User: The target is a DNA-binding helix-turn-helix protein from Bacillota, possibly just one domain of it.

Target sequence: MYFYQRIRDLREDNDLSQQKVADYPEVTRQQYQLYECGKREMPMHLFIKLADFYKVSLDYLAGRRLHRKDSHS

Starting minibinder: MSEKIKYEELSKEEKFSYFLKYYVYFFLEKKGIREVPTNEEAKRLIEIIKEEFKENLKESGFSDEEIEELFEKERGKMARLLFREALRER

Folding the sequences together gives this model.
Amino acid sequence: MYFYQRIRDLREDNDLSQQKVADYPEVTRQQYQLYECGKREMPMHLFIKLADFYKVSLDYLAGRRLHRKDSHS
Amino acid sequence: MSEKIKYEELSKEEKFSYFLKYYVYFFLEKKGIREVPTNEEAKRLIEIIKEEFKENLKESGFSDEEIEELFEKERGKMARLLFREALRER
């Protein structure tokens, strides 16, 4: 539910276009837009790839963690 | 609990284990379920989750046969995830 808001926030925080982010998992910009706005459920393999792209934990990207990183390493 | 991983380095079983964790989490968040289910409720919820995420699994490269086999193999883990995630603080 909340993870597509977090994905949008990450993209905007990094000043990236939807096209640039879509290129990484090799999907069209249009398809990426559907994932980002929540109109299409993101396949888990793409979800994991995006966590790697942004260098964040899966828990953070999923919304199970409030901070972009663990509270402290 | 770092969850920074390369998808391509995971075995199929490891991939499925990560998928189950997040499928259970997303399902409970989507439905607003905050209470620990009874054992009978958990059995019903496992079947609903399986059907709800079947297409997501297929888009991630799992066949119908693999989906049925892995869900049967991992039913106990799914029950544990349901109990654990329902108790989790928001």

Where is the site?

Model: It spans target helices and loops, with hydrophobic M44, F47, I48, L58 and A62 alongside charged E41, D52, D59 and R64. Every structure and outcome here is predicted, and none is measured. Each trial makes substitutions in the parent sequence, meaning the best binder so far.

User: Weaker or stronger: the binder with K30Q/R88L?

Model: Weaker, by prediction. Binder loop residue R88 hydrogen-bonds to the backbone of target R64, whereas leucine only grazes that residue, and the binder shifts. Position 30 makes no lasting contact either way. The contacts leave the cause unclear.

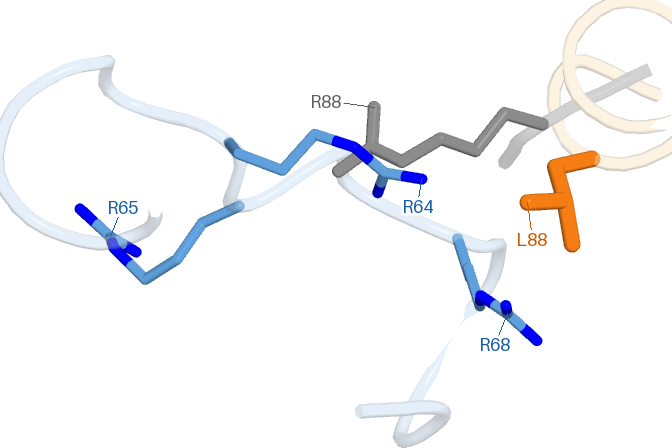
R88L near target R64, R65 and R68, with the old side chain gray, the new one orange and target residues blue. Only one of the repeated predictions is pictured each time, with dashes for its possible hydrogen bonds; the discussion ignores those that don't recur across predictions.

User: Does M1F/F19R make the association less stable?

Model: Yes, far less in the model, which finds no reliable binding arrangement. Binder M1 has no regular partner, but F19, in helix 1, rests against target M44, H45 and I48. A charge probably suits that largely hydrophobic patch poorly.

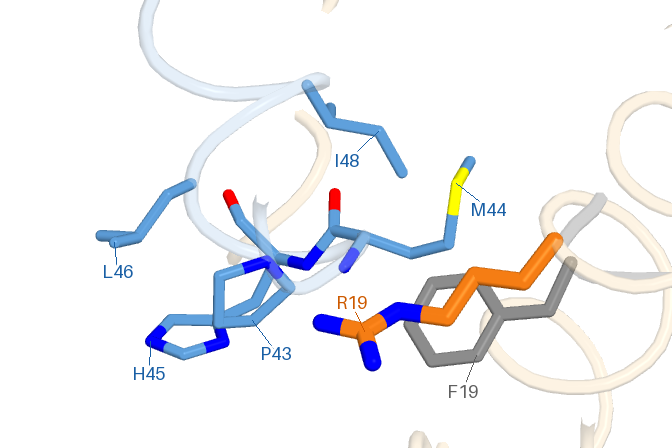
F19R overlaid on the parent's pose, near target M44, H45 and I48.

User: Would Y22I/Y25F help or hurt the interaction?

Model: Help, as computed, so both enter the parent sequence. In binder helix 1, I22 gives up tyrosine's hydrogen bonds to target D59, keeps L58 and A62, and reaches F47. Binder F25 loses a hydrogen bond to target G63 but stays against R64. The pose shifts, bringing binder Y7 onto target A51 and D52. Nonpolar side chains may fit this surface better, though neither substitution is isolated.

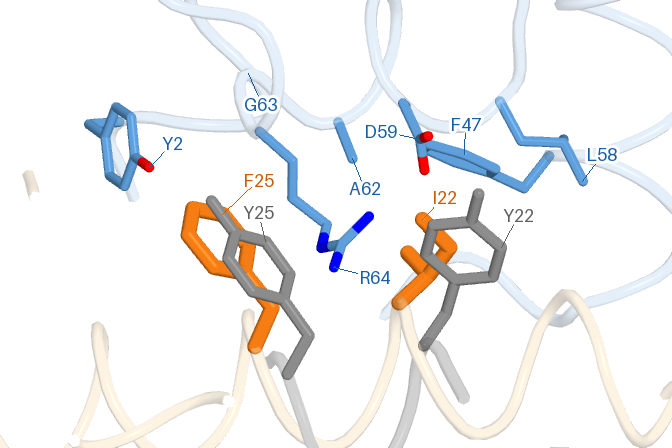
Y22I/Y25F among target F47, L58, D59, A62, G63 and R64.

User: Were the binder to carry K21F/F62M, how would it fare against this new parent?

Model: Likely worse. Binder F21 lies against target R64 as lysine did, without the charge repulsion. However, binder loop residue 62 nearly loses target M44, and binder K15 loses it too. Poorer packing around that methionine may outweigh any relief.

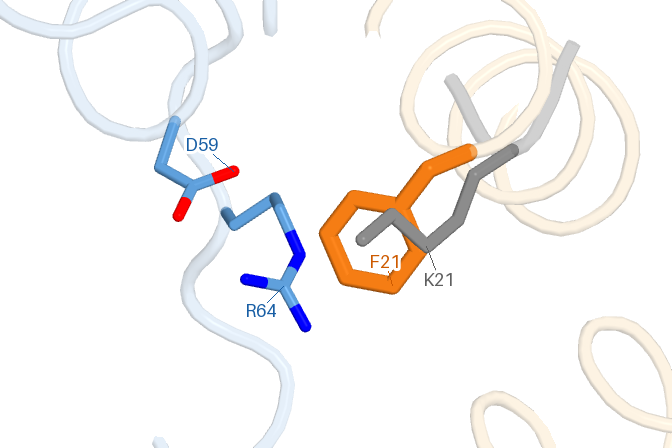
K21F beside target D59 and R64.

User: Would S60E/E85Y tighten or loosen the grip?

Model: Loosen it greatly, the prediction says, leaving the binder's placement uncertain. Binder S60, in helix 2, hydrogen-bonds to the backbone of target M44 and H45, where glutamate may be too large. Tyrosine also cannot reproduce the salt bridge from binder E85, in helix 4, to target R64.

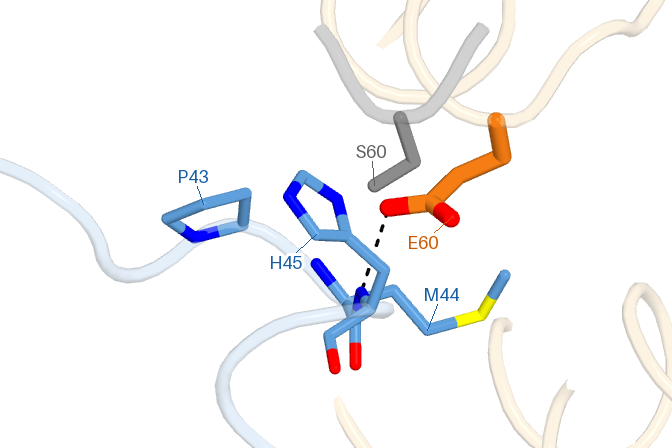
S60E beside target P43, M44 and H45.

User: Is binding weaker or stronger with F26G/L57E?

Model: Far weaker, as modelled, with no dependable pose. Binder F26 covers target F3, F47 and A62, while binder L57 meets target M44. Glycine removes the ring and can destabilize a helix, and glutamate puts charge against methionine, so either could be responsible.

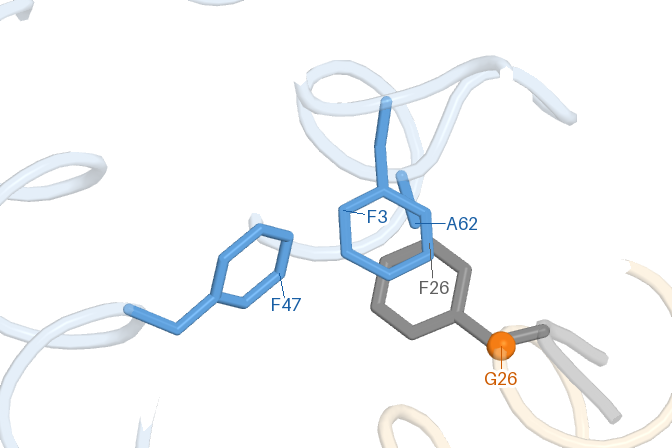
F26G beside target F3, F47 and A62.

User: Does E29D/R88E destabilize the complex?

Model: Yes, predicted stability falls. Binder E88 trades a hydrogen bond to the backbone of target R64 for a salt bridge with that residue, and previously unengaged position 29 skims target M1 and Y2. Elsewhere, binder E8 loses target Y24 and binder K21 stops packing against target R64, which may outweigh the new charge pair.

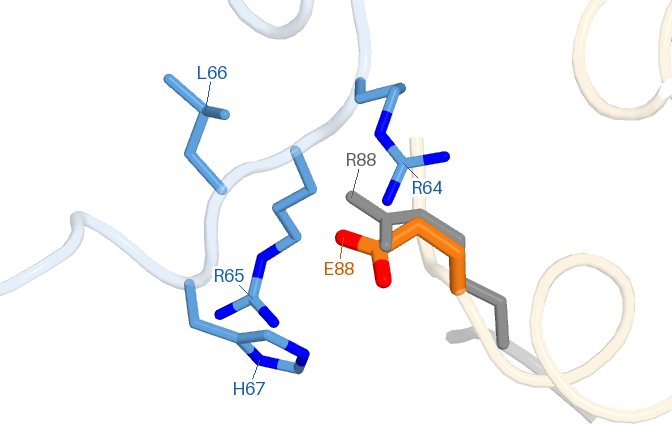
R88E near target R64, R65, L66 and H67.

User: Would Y18R/E29Y help or hurt?

Model: Neither, really, in the prediction, so the parent stays. Binder R18 leans on target L58 as tyrosine did, perhaps through its hydrocarbon stem. Binder Y29 adds contact with target F3, with no net benefit for the pair.

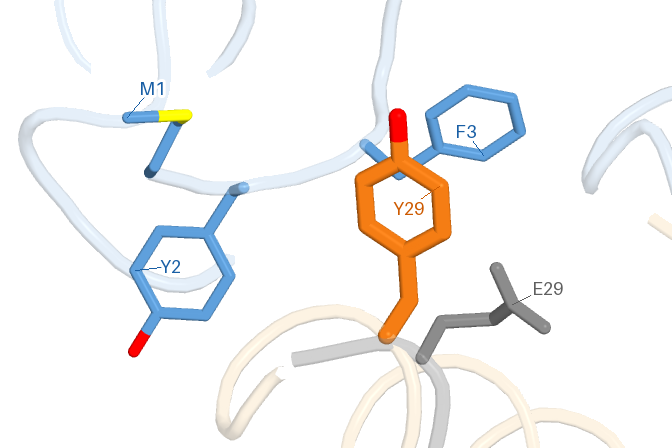
E29Y beside target M1, Y2 and F3.

User: How would a binder carrying K15S/K30D compare with the parent?

Model: Likely worse. Binder K15, in helix 1, lies across target M44 and I48, which serine scarcely reaches, suggesting that length matters. Binder position 30 also loses a faint contact with target M1, and binder E8 its hydrogen bond to target Y24.

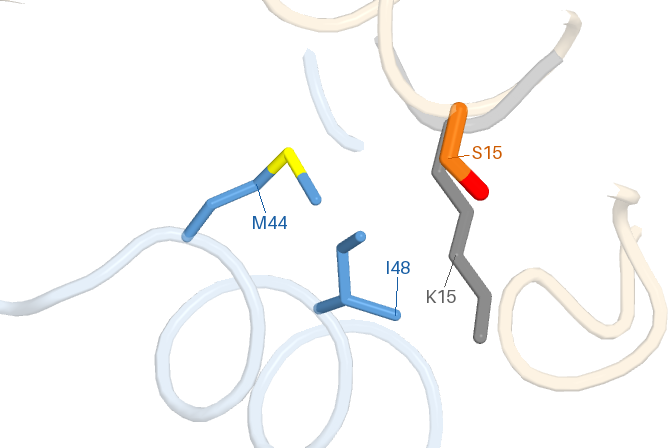
K15S beside target M44 and I48.

User: Would F25L/F62N tighten or loosen the hold?

Model: Loosen it sharply, as computed, and no convincing complex emerges. The binder loses one ring against target G63 and R64 and another against target M44. Polar asparagine is plausibly a poor partner for methionine, though the two effects are not separated.

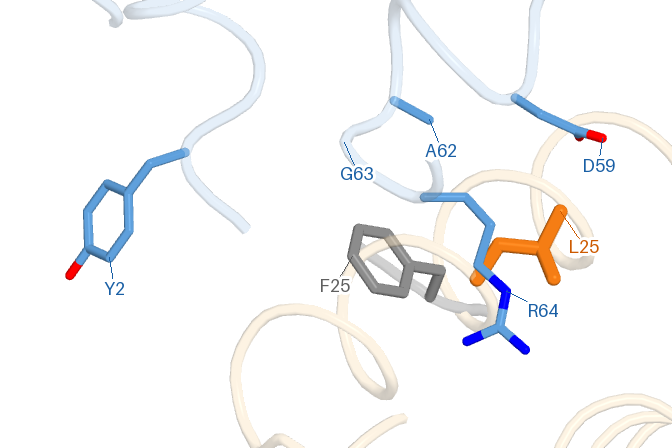
F25L near target D59, A62, G63 and R64.

User: Weaker or stronger with Y23N/R90Y?

Model: Much weaker, by prediction, with no settled placement. Binder Y23, in helix 1, both touches and hydrogen-bonds to target E41, and asparagine may be too short for that. The binder's terminal R90 has no consistent contact to lose.

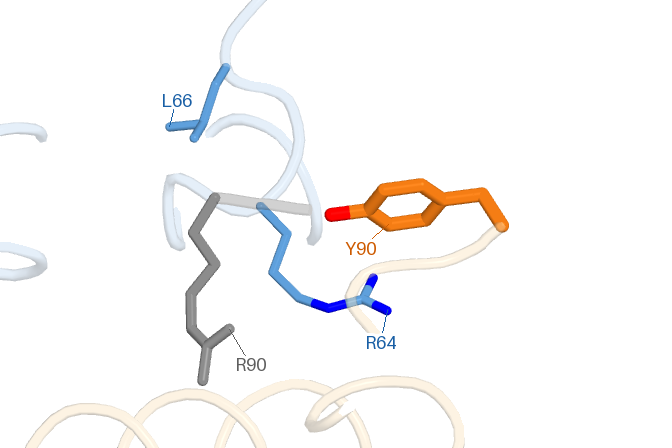
R90Y overlaid on the parent's pose, near target R64 and L66.

User: Does F25L/F26L make the association less stable?

Model: Yes, in the model. Binder L25 keeps target R64 and exchanges G63 for D59 and A62, while binder L26 adds target Y2 and M44 to its old partners. But the binder moves, and its Y7 loses target A51 and D52. The flat rings may support a better overall seating.

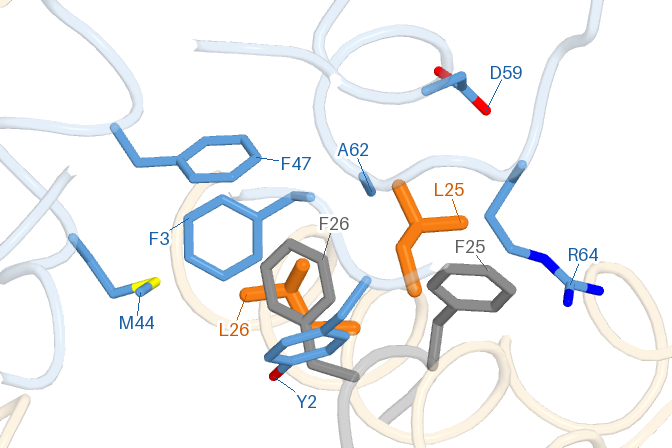
F25L/F26L among target F3, M44, F47, A62 and R64.

User: Would K15I/E59L help or hurt the interaction?

Model: Hurt it badly, according to the prediction. Binder I15 retains target M44 and I48, but binder L59, in helix 2, swaps a salt bridge with target R40 for contact with acidic E41, probably a poor exchange. Binder helix 1 gains some packing, while binder Y7 and E8 lose hydrogen bonds to target D52 and Y24, respectively.

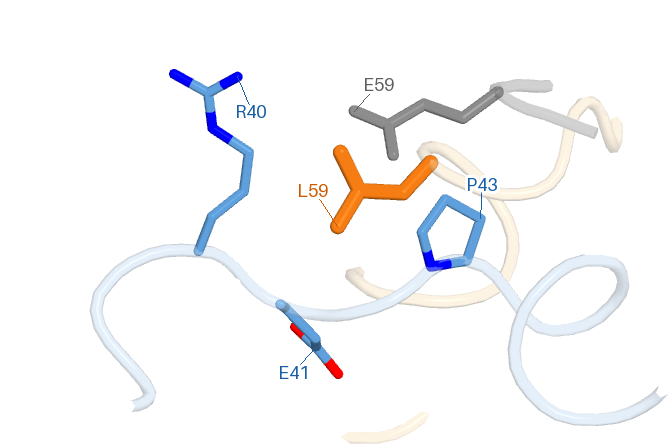
E59L beside target R40, E41 and P43.

User: Were the binder to carry E8K/S60E, how would it fare?

Model: Likely far worse than the parent, with no trustworthy pose. Binder loop residue E8 hydrogen-bonds to target Y24 and lies against K49, which could repel lysine. Both trials containing S60E lose their pose, suggesting that serine's close fit to the target backbone matters, though neither tests it alone.

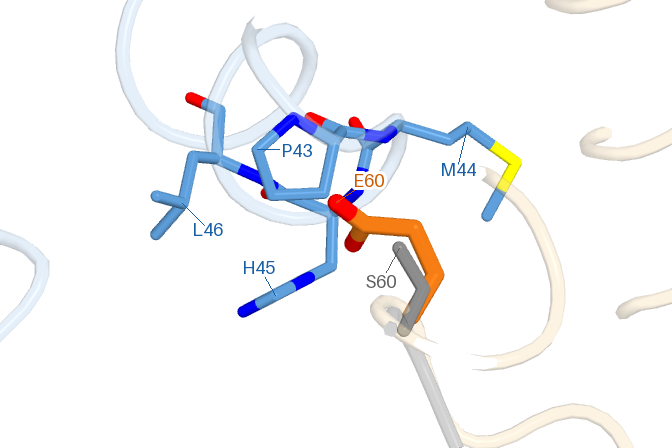
S60E overlaid on the parent's pose, near target P43, M44 and H45.

User: Would K30R/R88Q tighten or loosen the grip?

Model: Tighten it, as modelled, and both join the parent sequence. Binder K30 only brushes target M1, whereas arginine lies against Y2 and forms a salt bridge with E41. Binder Q88 surrenders a hydrogen bond to target R64 but removes a positive charge near it. Either could contribute.

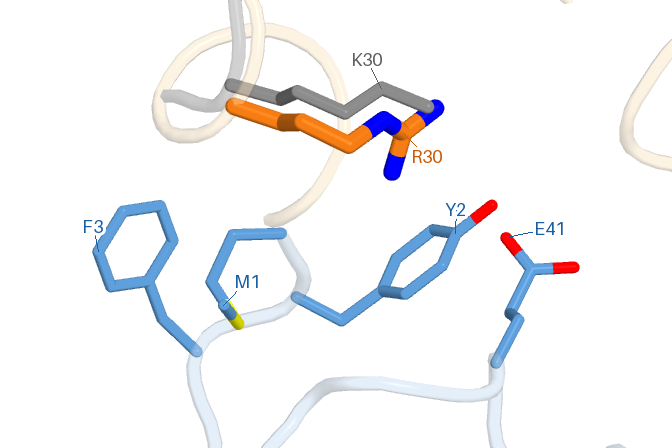
K30R beside target M1, Y2, F3 and E41.

User: Weaker or stronger: this parent with Y23F/N56Q?

Model: Far weaker is the expectation, and the binding mode is unresolved. Binder F23 lacks the hydroxyl that bonds to target E41. Binder N56, in helix 2, hydrogen-bonds to target E41 and the backbone of M42 and M44, a network that longer glutamine may misalign.

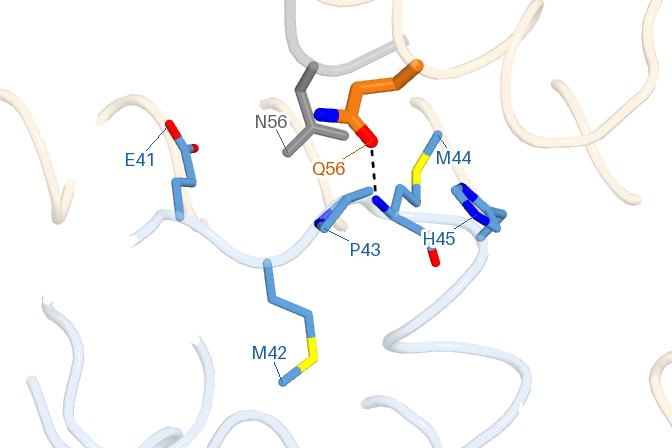
N56Q beside target E41, M42, P43 and M44.

User: Does I48E/E85D make the complex less stable?

Model: Yes, much less by prediction, with no credible docking. Aspartate keeps the charge of binder E85 but may fall short of its salt-bridge partner, target R64. Binder I48 makes no sustained target contact, so glutamate there might instead disturb the binder's fold.

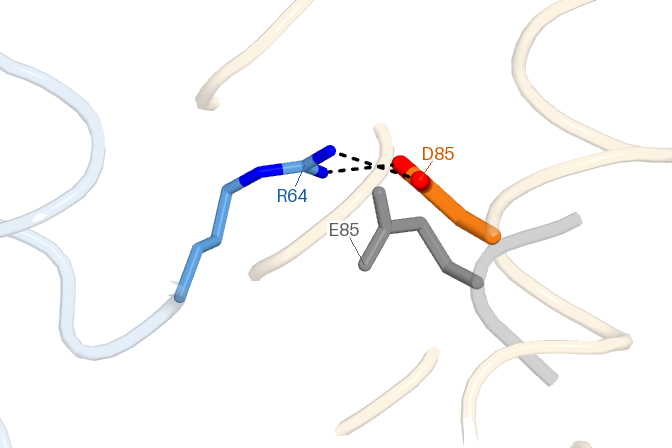
E85D beside target R64.

User: Would K6Y/Y7L help or hurt?

Model: Hurt greatly, as computed. Binder loop residue Y7 spans target I48, A51, D52, S57 and L58, hydrogen-bonding to the backbone of L58. Leucine loses that bond and keeps only target D52 and L58, while binder E8 loses target Y24. Closer contact from binder Y6 to target D52, and new hydrogen bonds from binder Y18 to target L58 and D59, apparently cannot compensate.

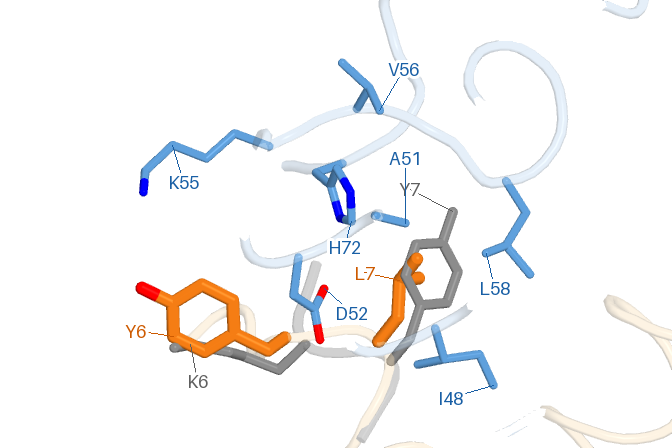
K6Y/Y7L near target I48, A51, D52 and L58.

User: Which design is best overall?

Model: The one carrying Y22I/Y25F/K30R/R88Q, predicted to be far better than the start.

Final sequence: MSEKIKYEELSKEEKFSYFLKIYVFFFLERKGIREVPTNEEAKRLIEIIKEEFKENLKESGFSDEEIEELFEKERGKMARLLFREALQER

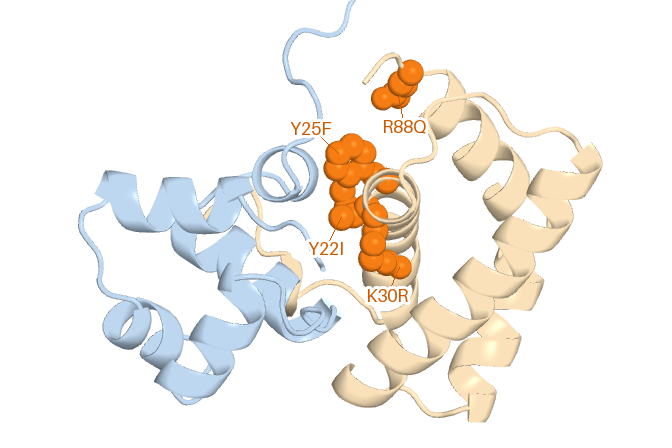
The final complex, with the target pale blue, the binder pale orange and side chains that differ from the start as orange spheres.

User: What does this target want from a binder?

Model: Substitutions come in pairs here, so individual preferences are inferred. The predictions favor nonpolar binder residues F19, I22, F25, F26, L57 and F62 over the patch around target M44, F47, L58 and A62, supported by the binder's tyrosine at 7 and a long side chain at 15.

Along target residues 41 to 45, they favor hydrogen bonds from binder Y23, N56 and small S60. They also favor opposite charges, with binder R30, E59 and E85 facing target E41, R40 and R64, respectively, and neutral Q88 accompanying R30 in the binder.

They disfavor putting charges at the binder's hydrophobic contacts, shrinking its rings at 7, 25, 26 and 62, and lengthening its residues at 56 and 60. An added contact is no assurance of better predicted binding, especially when established ones are lost.